Target, an HMA domain-containing protein from a Poribacteria bacterium: MAMLKKAKIKIDGMTCQHCVKTVTDVMMGIDGVSQVKVNLKKGEARLKFERDLLDLELLETAIVTAGFEFVSLK

Starting nanobody (VHH), numbered sequentially along the chain: QVQLQESGGGLVQTGGSLRLSCKASGRIDGDYVTAWSRQAPGKQREFVASISQSDGKTYYSGSVKGRFTVSRDNAKETVYLQMNDLKPEDSAVYYCAAVVYEYIGGRLRITGYWGRGTQVTVSS

The predicted pose of the binder on its target:
């Protein structure tokens, strides 16, 4: 079943590799997210996810409550 | 198991204030955050504010910072959203959620429980 989607999230406030690990752990901890790659220089996280399973509001909330700014999702 | 109920919505004029409440009816074990989000007709649901139950740390979206205050009353297991200087752009259904964090075998698991929403309408 080809229900897997990709997205790119612009996240402000990531300043070090501990931030990368935190964002990765948070996003991977949410149902439907299967892969996360973080680019610290660009302030972006790329994710693979199941569209019908992923709760985008939970994802945004988890990132913000970890102390980062959720700027956009593409 | 966990049920959240929002209350306090209504109609107010521009510049007015409202206080929303969020009560959890079930027991929430572990570390969690209570969050507010909102959705206006034809728009995507967006984060508004949150408060951590473990340390009381708060976060706000840029659009509400300085106007909204999230707080909690642990004795009543209630989280409040005080909304001041309301604008027509704040009109939306407001939802609260409990976002529960668990470490299972050293791996983080995040689960969300959402309320049914309460309508806020700000007239010009």
């Amino acid at each position: 079943m080809a229900m897997l989607k990709k997205a790119k999230i612009k996240i402000d406030g990531m300043t070090c590799q501990h931030c990368v690990k935190t964002v990765t752990d948070v996003m991977m901890g949410i149902d439907g997210v299967s892969q996360v790659k973080v680019n610290l220089k660009k302030g972006e996280a790329r994710l693979k996810f199941e569209r019908d399973l992923l709760d985008l509001e939970l994802l945004e909330t988890a990132i913000v409550t970890a102390g980062f700014e959720f700027v956009s999702l593409k | 198991q966990v049920q959240l109920q929002e209350s306090g919505g209504g109609l107010v004029q521009t510049g007015g204030s409202l206080r929303l409440s969020c009560k959890a009816s079930g027991r929430i074990d572990g570390d969690y955050v209570t969050a507010w989000s909102r959705q206006a007709p034809g728009k995507q649901r967006e984060f508004v504010a949150s408060i951590s139950q473990s340390d009381g740390k708060t976060y706000y979206s840029g659009s509400v910072k300085g106007r909204f205050t999230v707080s909690r009353d642990n004795a009543k297991e209630t989280v409040y959203l005080q909304m001041n200087d309301l604008k027509p752009e704040d009109s939306a259904v407001y939802y609260c959620a409990a976002v529960v964090y668990e470490y299972i075998g050293g791996r983080l698991r995040i689960t969300g429980y959402w309320g049914r929403g309460t309508q806020v309408t700000v007239s010009s």

The site is largely helical, covering target D25 to I30 and target D55 to G67. The nanobody's CDR3 and framework meet both the hydrophobic and acidic residues here, while CDR1 and CDR2 lie near target T65. All structures and outcomes reflect a prediction model's assessment, and none is a laboratory measurement.

Each candidate is compared with the reference, the best design so far, and is carried forward only if it improves on it. Residues belong to the nanobody unless marked as the target's.

## Candidate 1

Y101N+I110L+G112A, all in CDR3, makes predicted binding much weaker. In the reference, Y101 hydrogen-bonds to target T65, while I110 rests against target V26, I30 and L58 and forms a backbone hydrogen bond with target G29. The candidate has no reliable pose, so the responsible mutation is unclear.

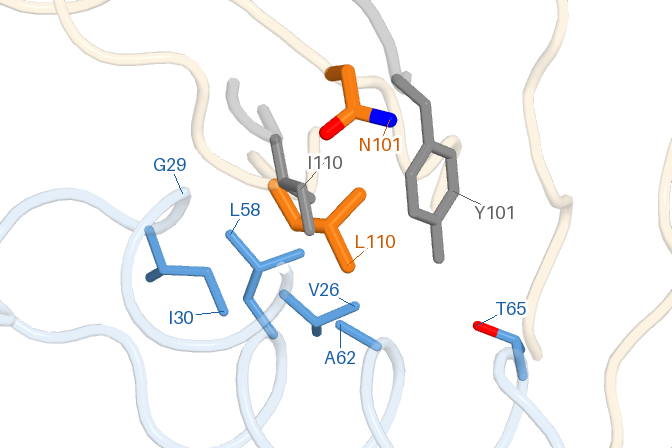
I110L and Y101N, overlaid on the reference pose near target V26, I30, L58 and T65, with old side chains gray, new ones orange and target residues blue. Only one of the repeated predictions is pictured each time, with dashes for its possible hydrogen bonds; the text goes by what most predictions agree on, which may be fewer bonds.

## Candidate 2

With Y59S+Y101M, the modelled interface deteriorates. Y59 in CDR2 covers target V64, T65 and G67, whereas serine only grazes target V64. M101 loses the hydrogen bond to target T65. Removing two aromatic rings probably leaves this patch poorly covered.

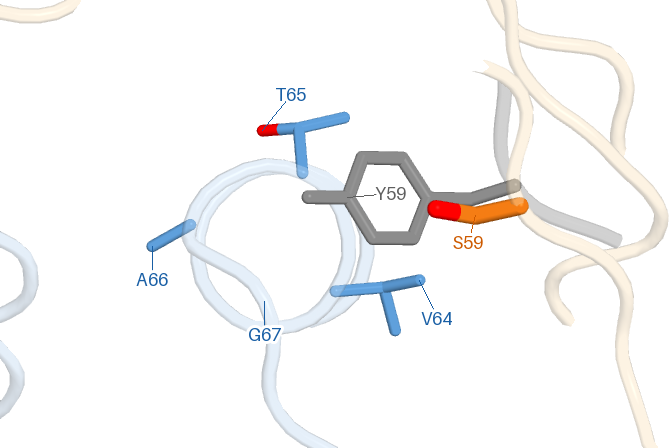
Y59S beside target V64, T65 and G67.

## Candidate 3

Y101R+R109N is predicted to be severely damaging. The salt bridge from R109 in CDR3 to target D31 disappears, and the nanobody adopts a different pose. R101 pairs with target E60 there, but this evidently does not compensate.

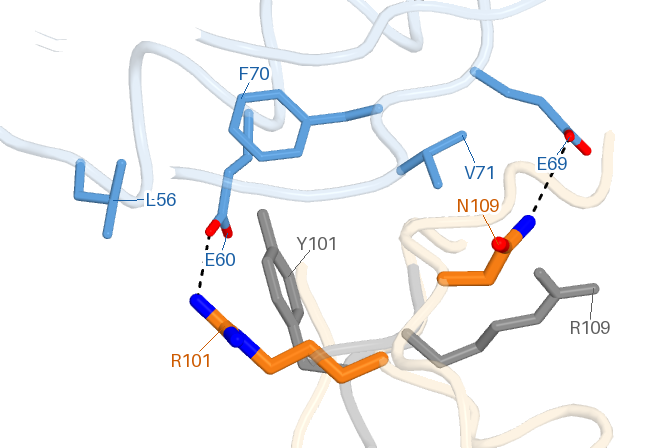
Y101R and R109N near target E60, E69, F70 and V71, with the reference overlaid on the new pose.

## Candidate 4

Predicted binding is far weaker with Y59I+R109P+I110F, and no dependable pose emerges. The mutations remove an aromatic contact and a salt bridge, and enlarge the side chain facing target V26, I30 and L58. Any of these could contribute.

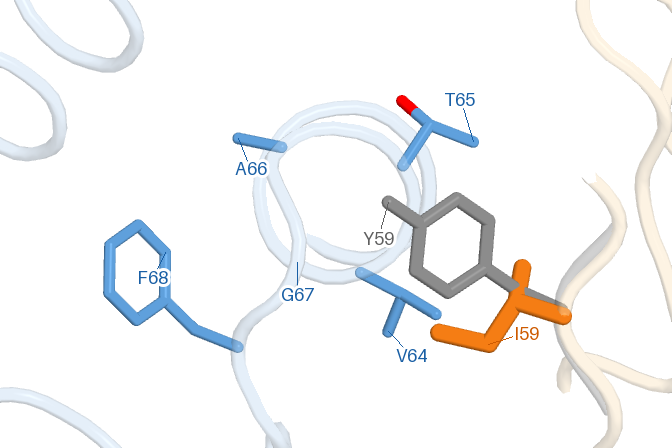
Y59I, overlaid on the reference pose near target V64 to F68.

## Candidate 5

A35G+Y101S weakens predicted binding. A35 in CDR1 brushes target T61 and Y101 bonds to target T65, but neither smaller replacement keeps a steady contact. New packing by V99 and W114, on target T61 and L58 respectively, appears insufficient to offset this.

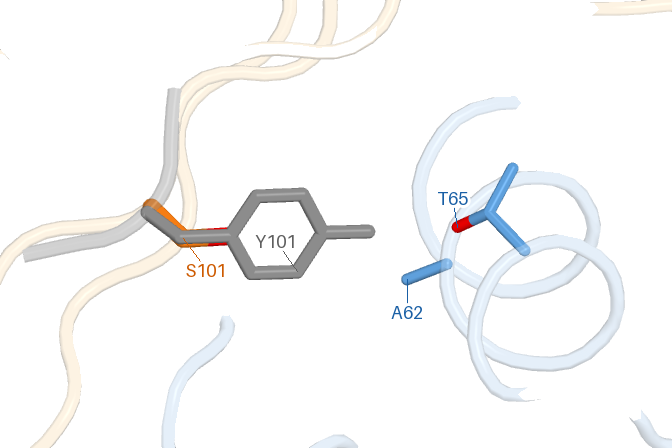
Y101S near target A62 and T65.

## Candidate 6

The modelled interface deteriorates with S50T+Y101F+R109K, although each mutation is conservative. K109 preserves the salt bridge to target D31, and T50 in CDR2 makes only light contacts. F101 lies against target A62 and T65 but lacks the hydrogen-bonding hydroxyl. That loss may matter, as may framework F47 leaving target T61.

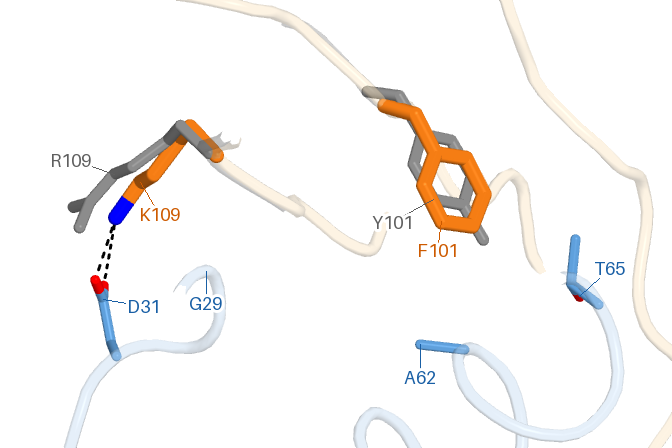
Y101F and R109K with target G29, D31, A62 and T65.

## Candidate 7

Y101V+T111F is predicted to be highly damaging. Valine cannot supply the tyrosine's hydrogen bond, and phenylalanine adds bulk where T111 in CDR3 skims target L58. Without a credible pose, crowding remains a conjecture.

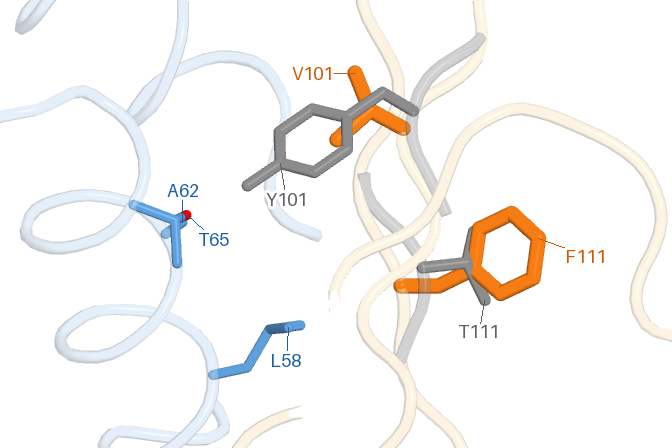
Y101V and T111F, overlaid on the reference pose near target L58, A62 and T65.

## Candidate 8

For Y101D+L108Y, predicted binding is weaker. The pose changes, and D101 has no persistent target contact. Where L108 in CDR3 packs against target V26, Y108 instead forms a backbone hydrogen bond with target S72, outside the original site.

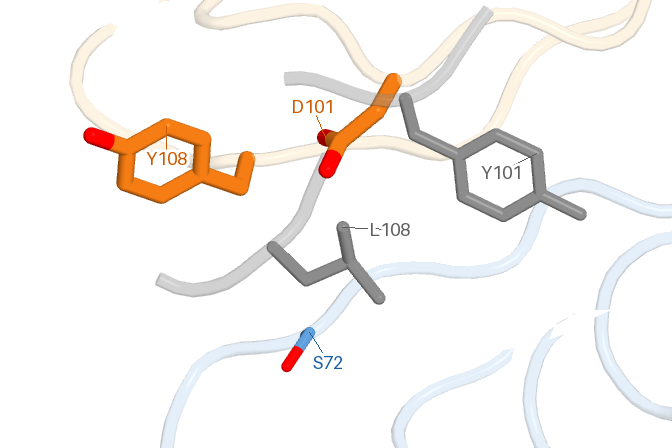
L108Y and Y101D with target S72, with the reference overlaid on the new pose.

## Candidate 9

S52V+I104R improves the modelled interface and becomes the reference. V52 in CDR2 gains a light contact with target T65, while position 104 in CDR3 has no steady contact before or after. S50 now hydrogen-bonds to target T65 and Y101 no longer does, so that particular tyrosine bond is dispensable. Valine may help seat CDR2, but neither mutation is tested alone.

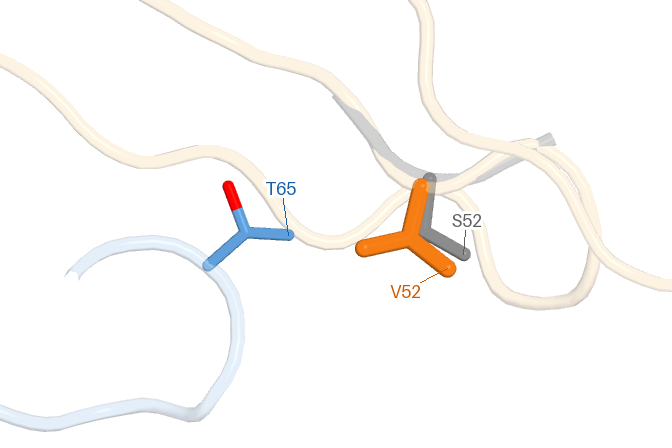
S52V beside target T65.

## Candidate 10

With S50N+R107L, predicted binding is much weaker. N50 retains the hydrogen bond to target T65, but Y59 loses both its packing on target V64 and a bond to the target T65 backbone. F47 leaves target T61, and L107 in CDR3 lacks arginine's faint contact with target M28. The larger asparagine may disturb its neighbors.

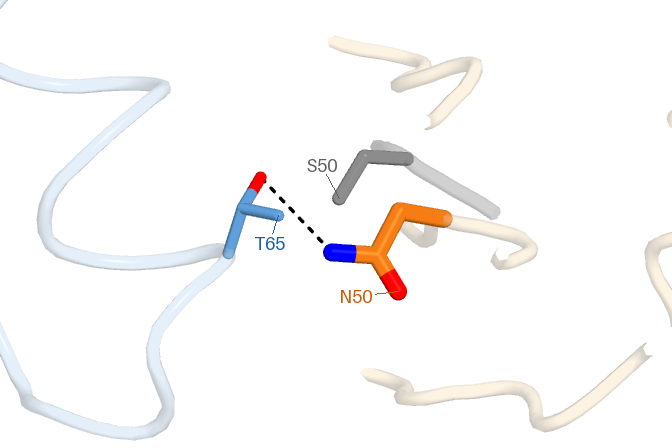
S50N beside target T65.

## Candidate 11

V52S+E102S+I110V is predicted to be damaging. V110 keeps the hydrophobic contacts and backbone bond, and position 102 in CDR3 makes no steady contact either way. With serine restored at 52, the hydrogen bond to target T65 passes from S50 back to Y101, and F47 loses target E60 and T61. This is consistent with V52 supporting the better arrangement.

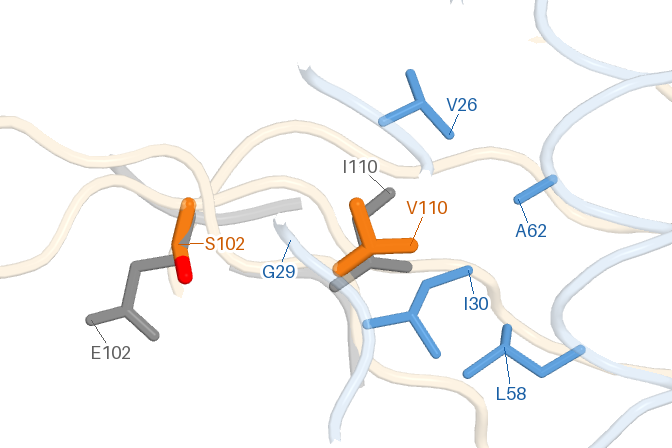
I110V and E102S near target V26, G29, I30, L58 and A62.

## Candidate 12

The modelled interface deteriorates sharply with V52L+V99W+G112I, leaving no reliable pose. All three residues grow, including V99 and G112 in CDR3, which both adjoin target L58. The space there may be too tight.

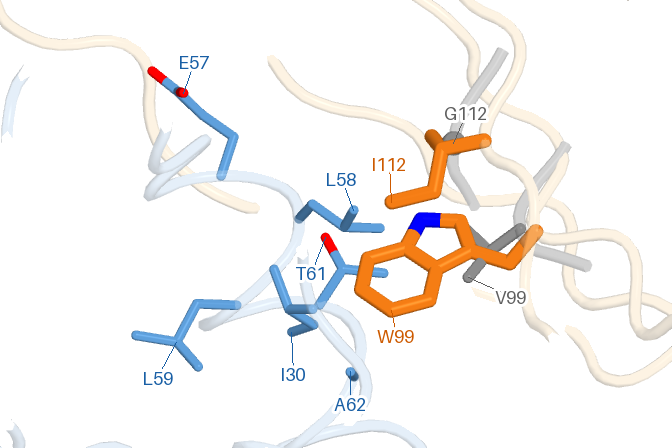
V99W and G112I, overlaid on the reference pose near target I30, E57, L58 and T61.

## Candidate 13

T34D+Q53E+L108P is predicted to be advantageous and becomes the reference. Position 108 shifts its packing from target V26 to target D25, which also gains a salt bridge from R107. F47 adds a hydrogen bond with target E57 involving the backbone. Proline may shape CDR3 favorably, although D34 in CDR1 and E53 in CDR2 could contribute despite having no steady target contact.

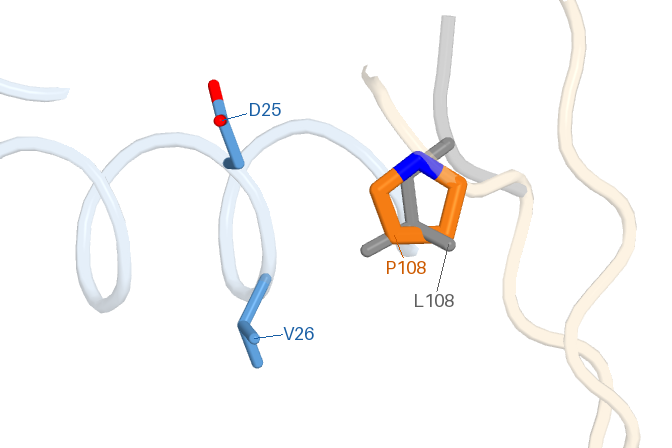
L108P beside target D25 and V26.

## Candidate 14

Predicted binding is stronger with V33A+E102R, which becomes the reference. A33 in CDR1 touches target T65 more lightly than valine, R102 has no steady contact, and R107 loses its salt bridge to target D25. The contacts do not explain the gain.

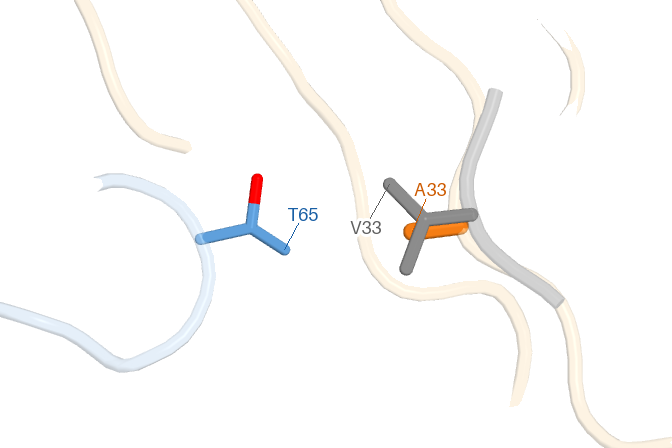
V33A beside target T65.

## Candidate 15

P108A+T111S gives weaker predicted binding. A108 loses the packing on target D25 and only brushes target G29, while S111 keeps its light contact with target L58. Loss of proline's packing or rigidity is the likelier cause, though it is not isolated.

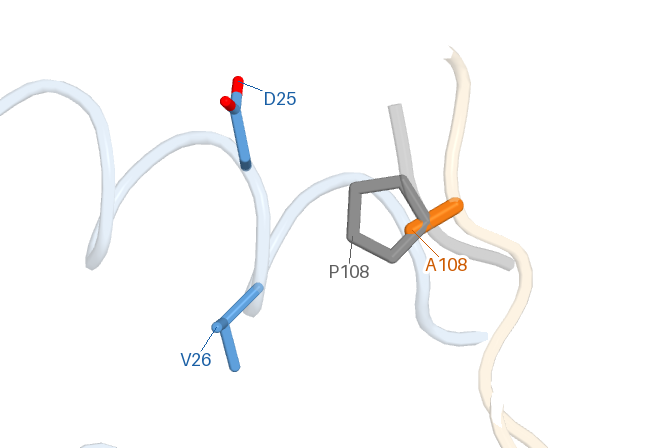
P108A near target D25 and V26.

## Candidate 16

A35L+P108T+I110L is predicted to be very damaging, and no trustworthy pose remains. It adds bulk near target T61, removes the proline, and reshapes the side chain lying on target V26 and I30. I110L also appears in candidate 1, again with other mutations, so suspicion of it is unconfirmed.

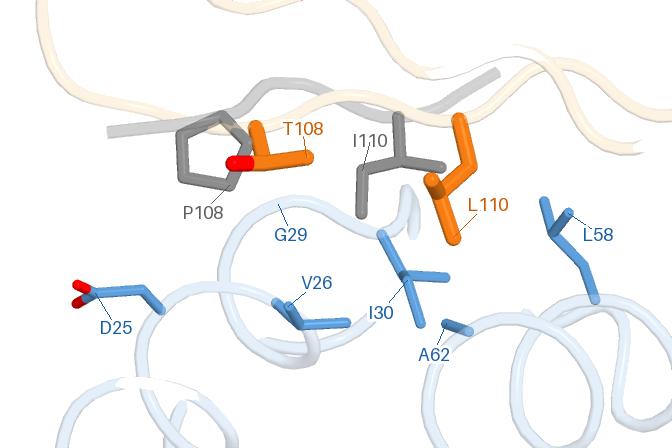
I110L and P108T, overlaid on the reference pose near target D25, V26, G29 and I30.

## Final design and preferences of the site

Candidate 14 is the best overall and carries V33A+T34D+S52V+Q53E+E102R+I104R+L108P. Its modelled interface is confident and greatly improved over the start.

Final sequence: QVQLQESGGGLVQTGGSLRLSCKASGRIDGDYADAWSRQAPGKQREFVASIVESDGKTYYSGSVKGRFTVSRDNAKETVYLQMNDLKPEDSAVYYCAAVVYRYRGGRPRITGYWGRGTQVTVSS

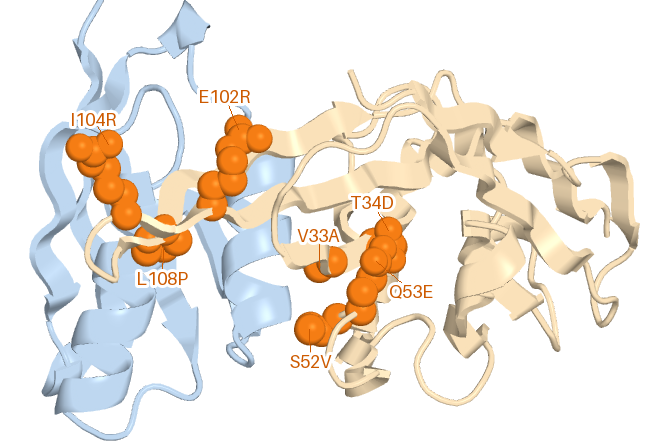
The final complex, with the target pale blue, the nanobody pale orange and side chains that differ from the start as orange spheres.

Because every candidate combines mutations, preferences at single positions are inferences. In CDR3, the predictions favor a rigid P108 against target D25, a compact V99 on target L58, and a branched hydrophobic I110 on target V26 and I30, its backbone bonded to target G29.

Around target V64 and T65, they favor aromatic Y59, a small hydrogen-bonding S50 and a modest hydrophobic V52. Y101 is best retained, since every candidate replacing it fares worse, even though its hydrogen bond is not required.

The framework, never mutated here, supplies the rest. Aromatic F47 covers target E60, T61 and V64, W114 hydrogen-bonds to target D55, and S37, R45 and W114 surround target E57.

The predictions disfavor added bulk at 35, 99, 111 and 112, near target L58 and T61, and leucine or phenylalanine at 110. They also give little reason to chase individual salt bridges, since one appears in a much poorer candidate and another vanishes in the best.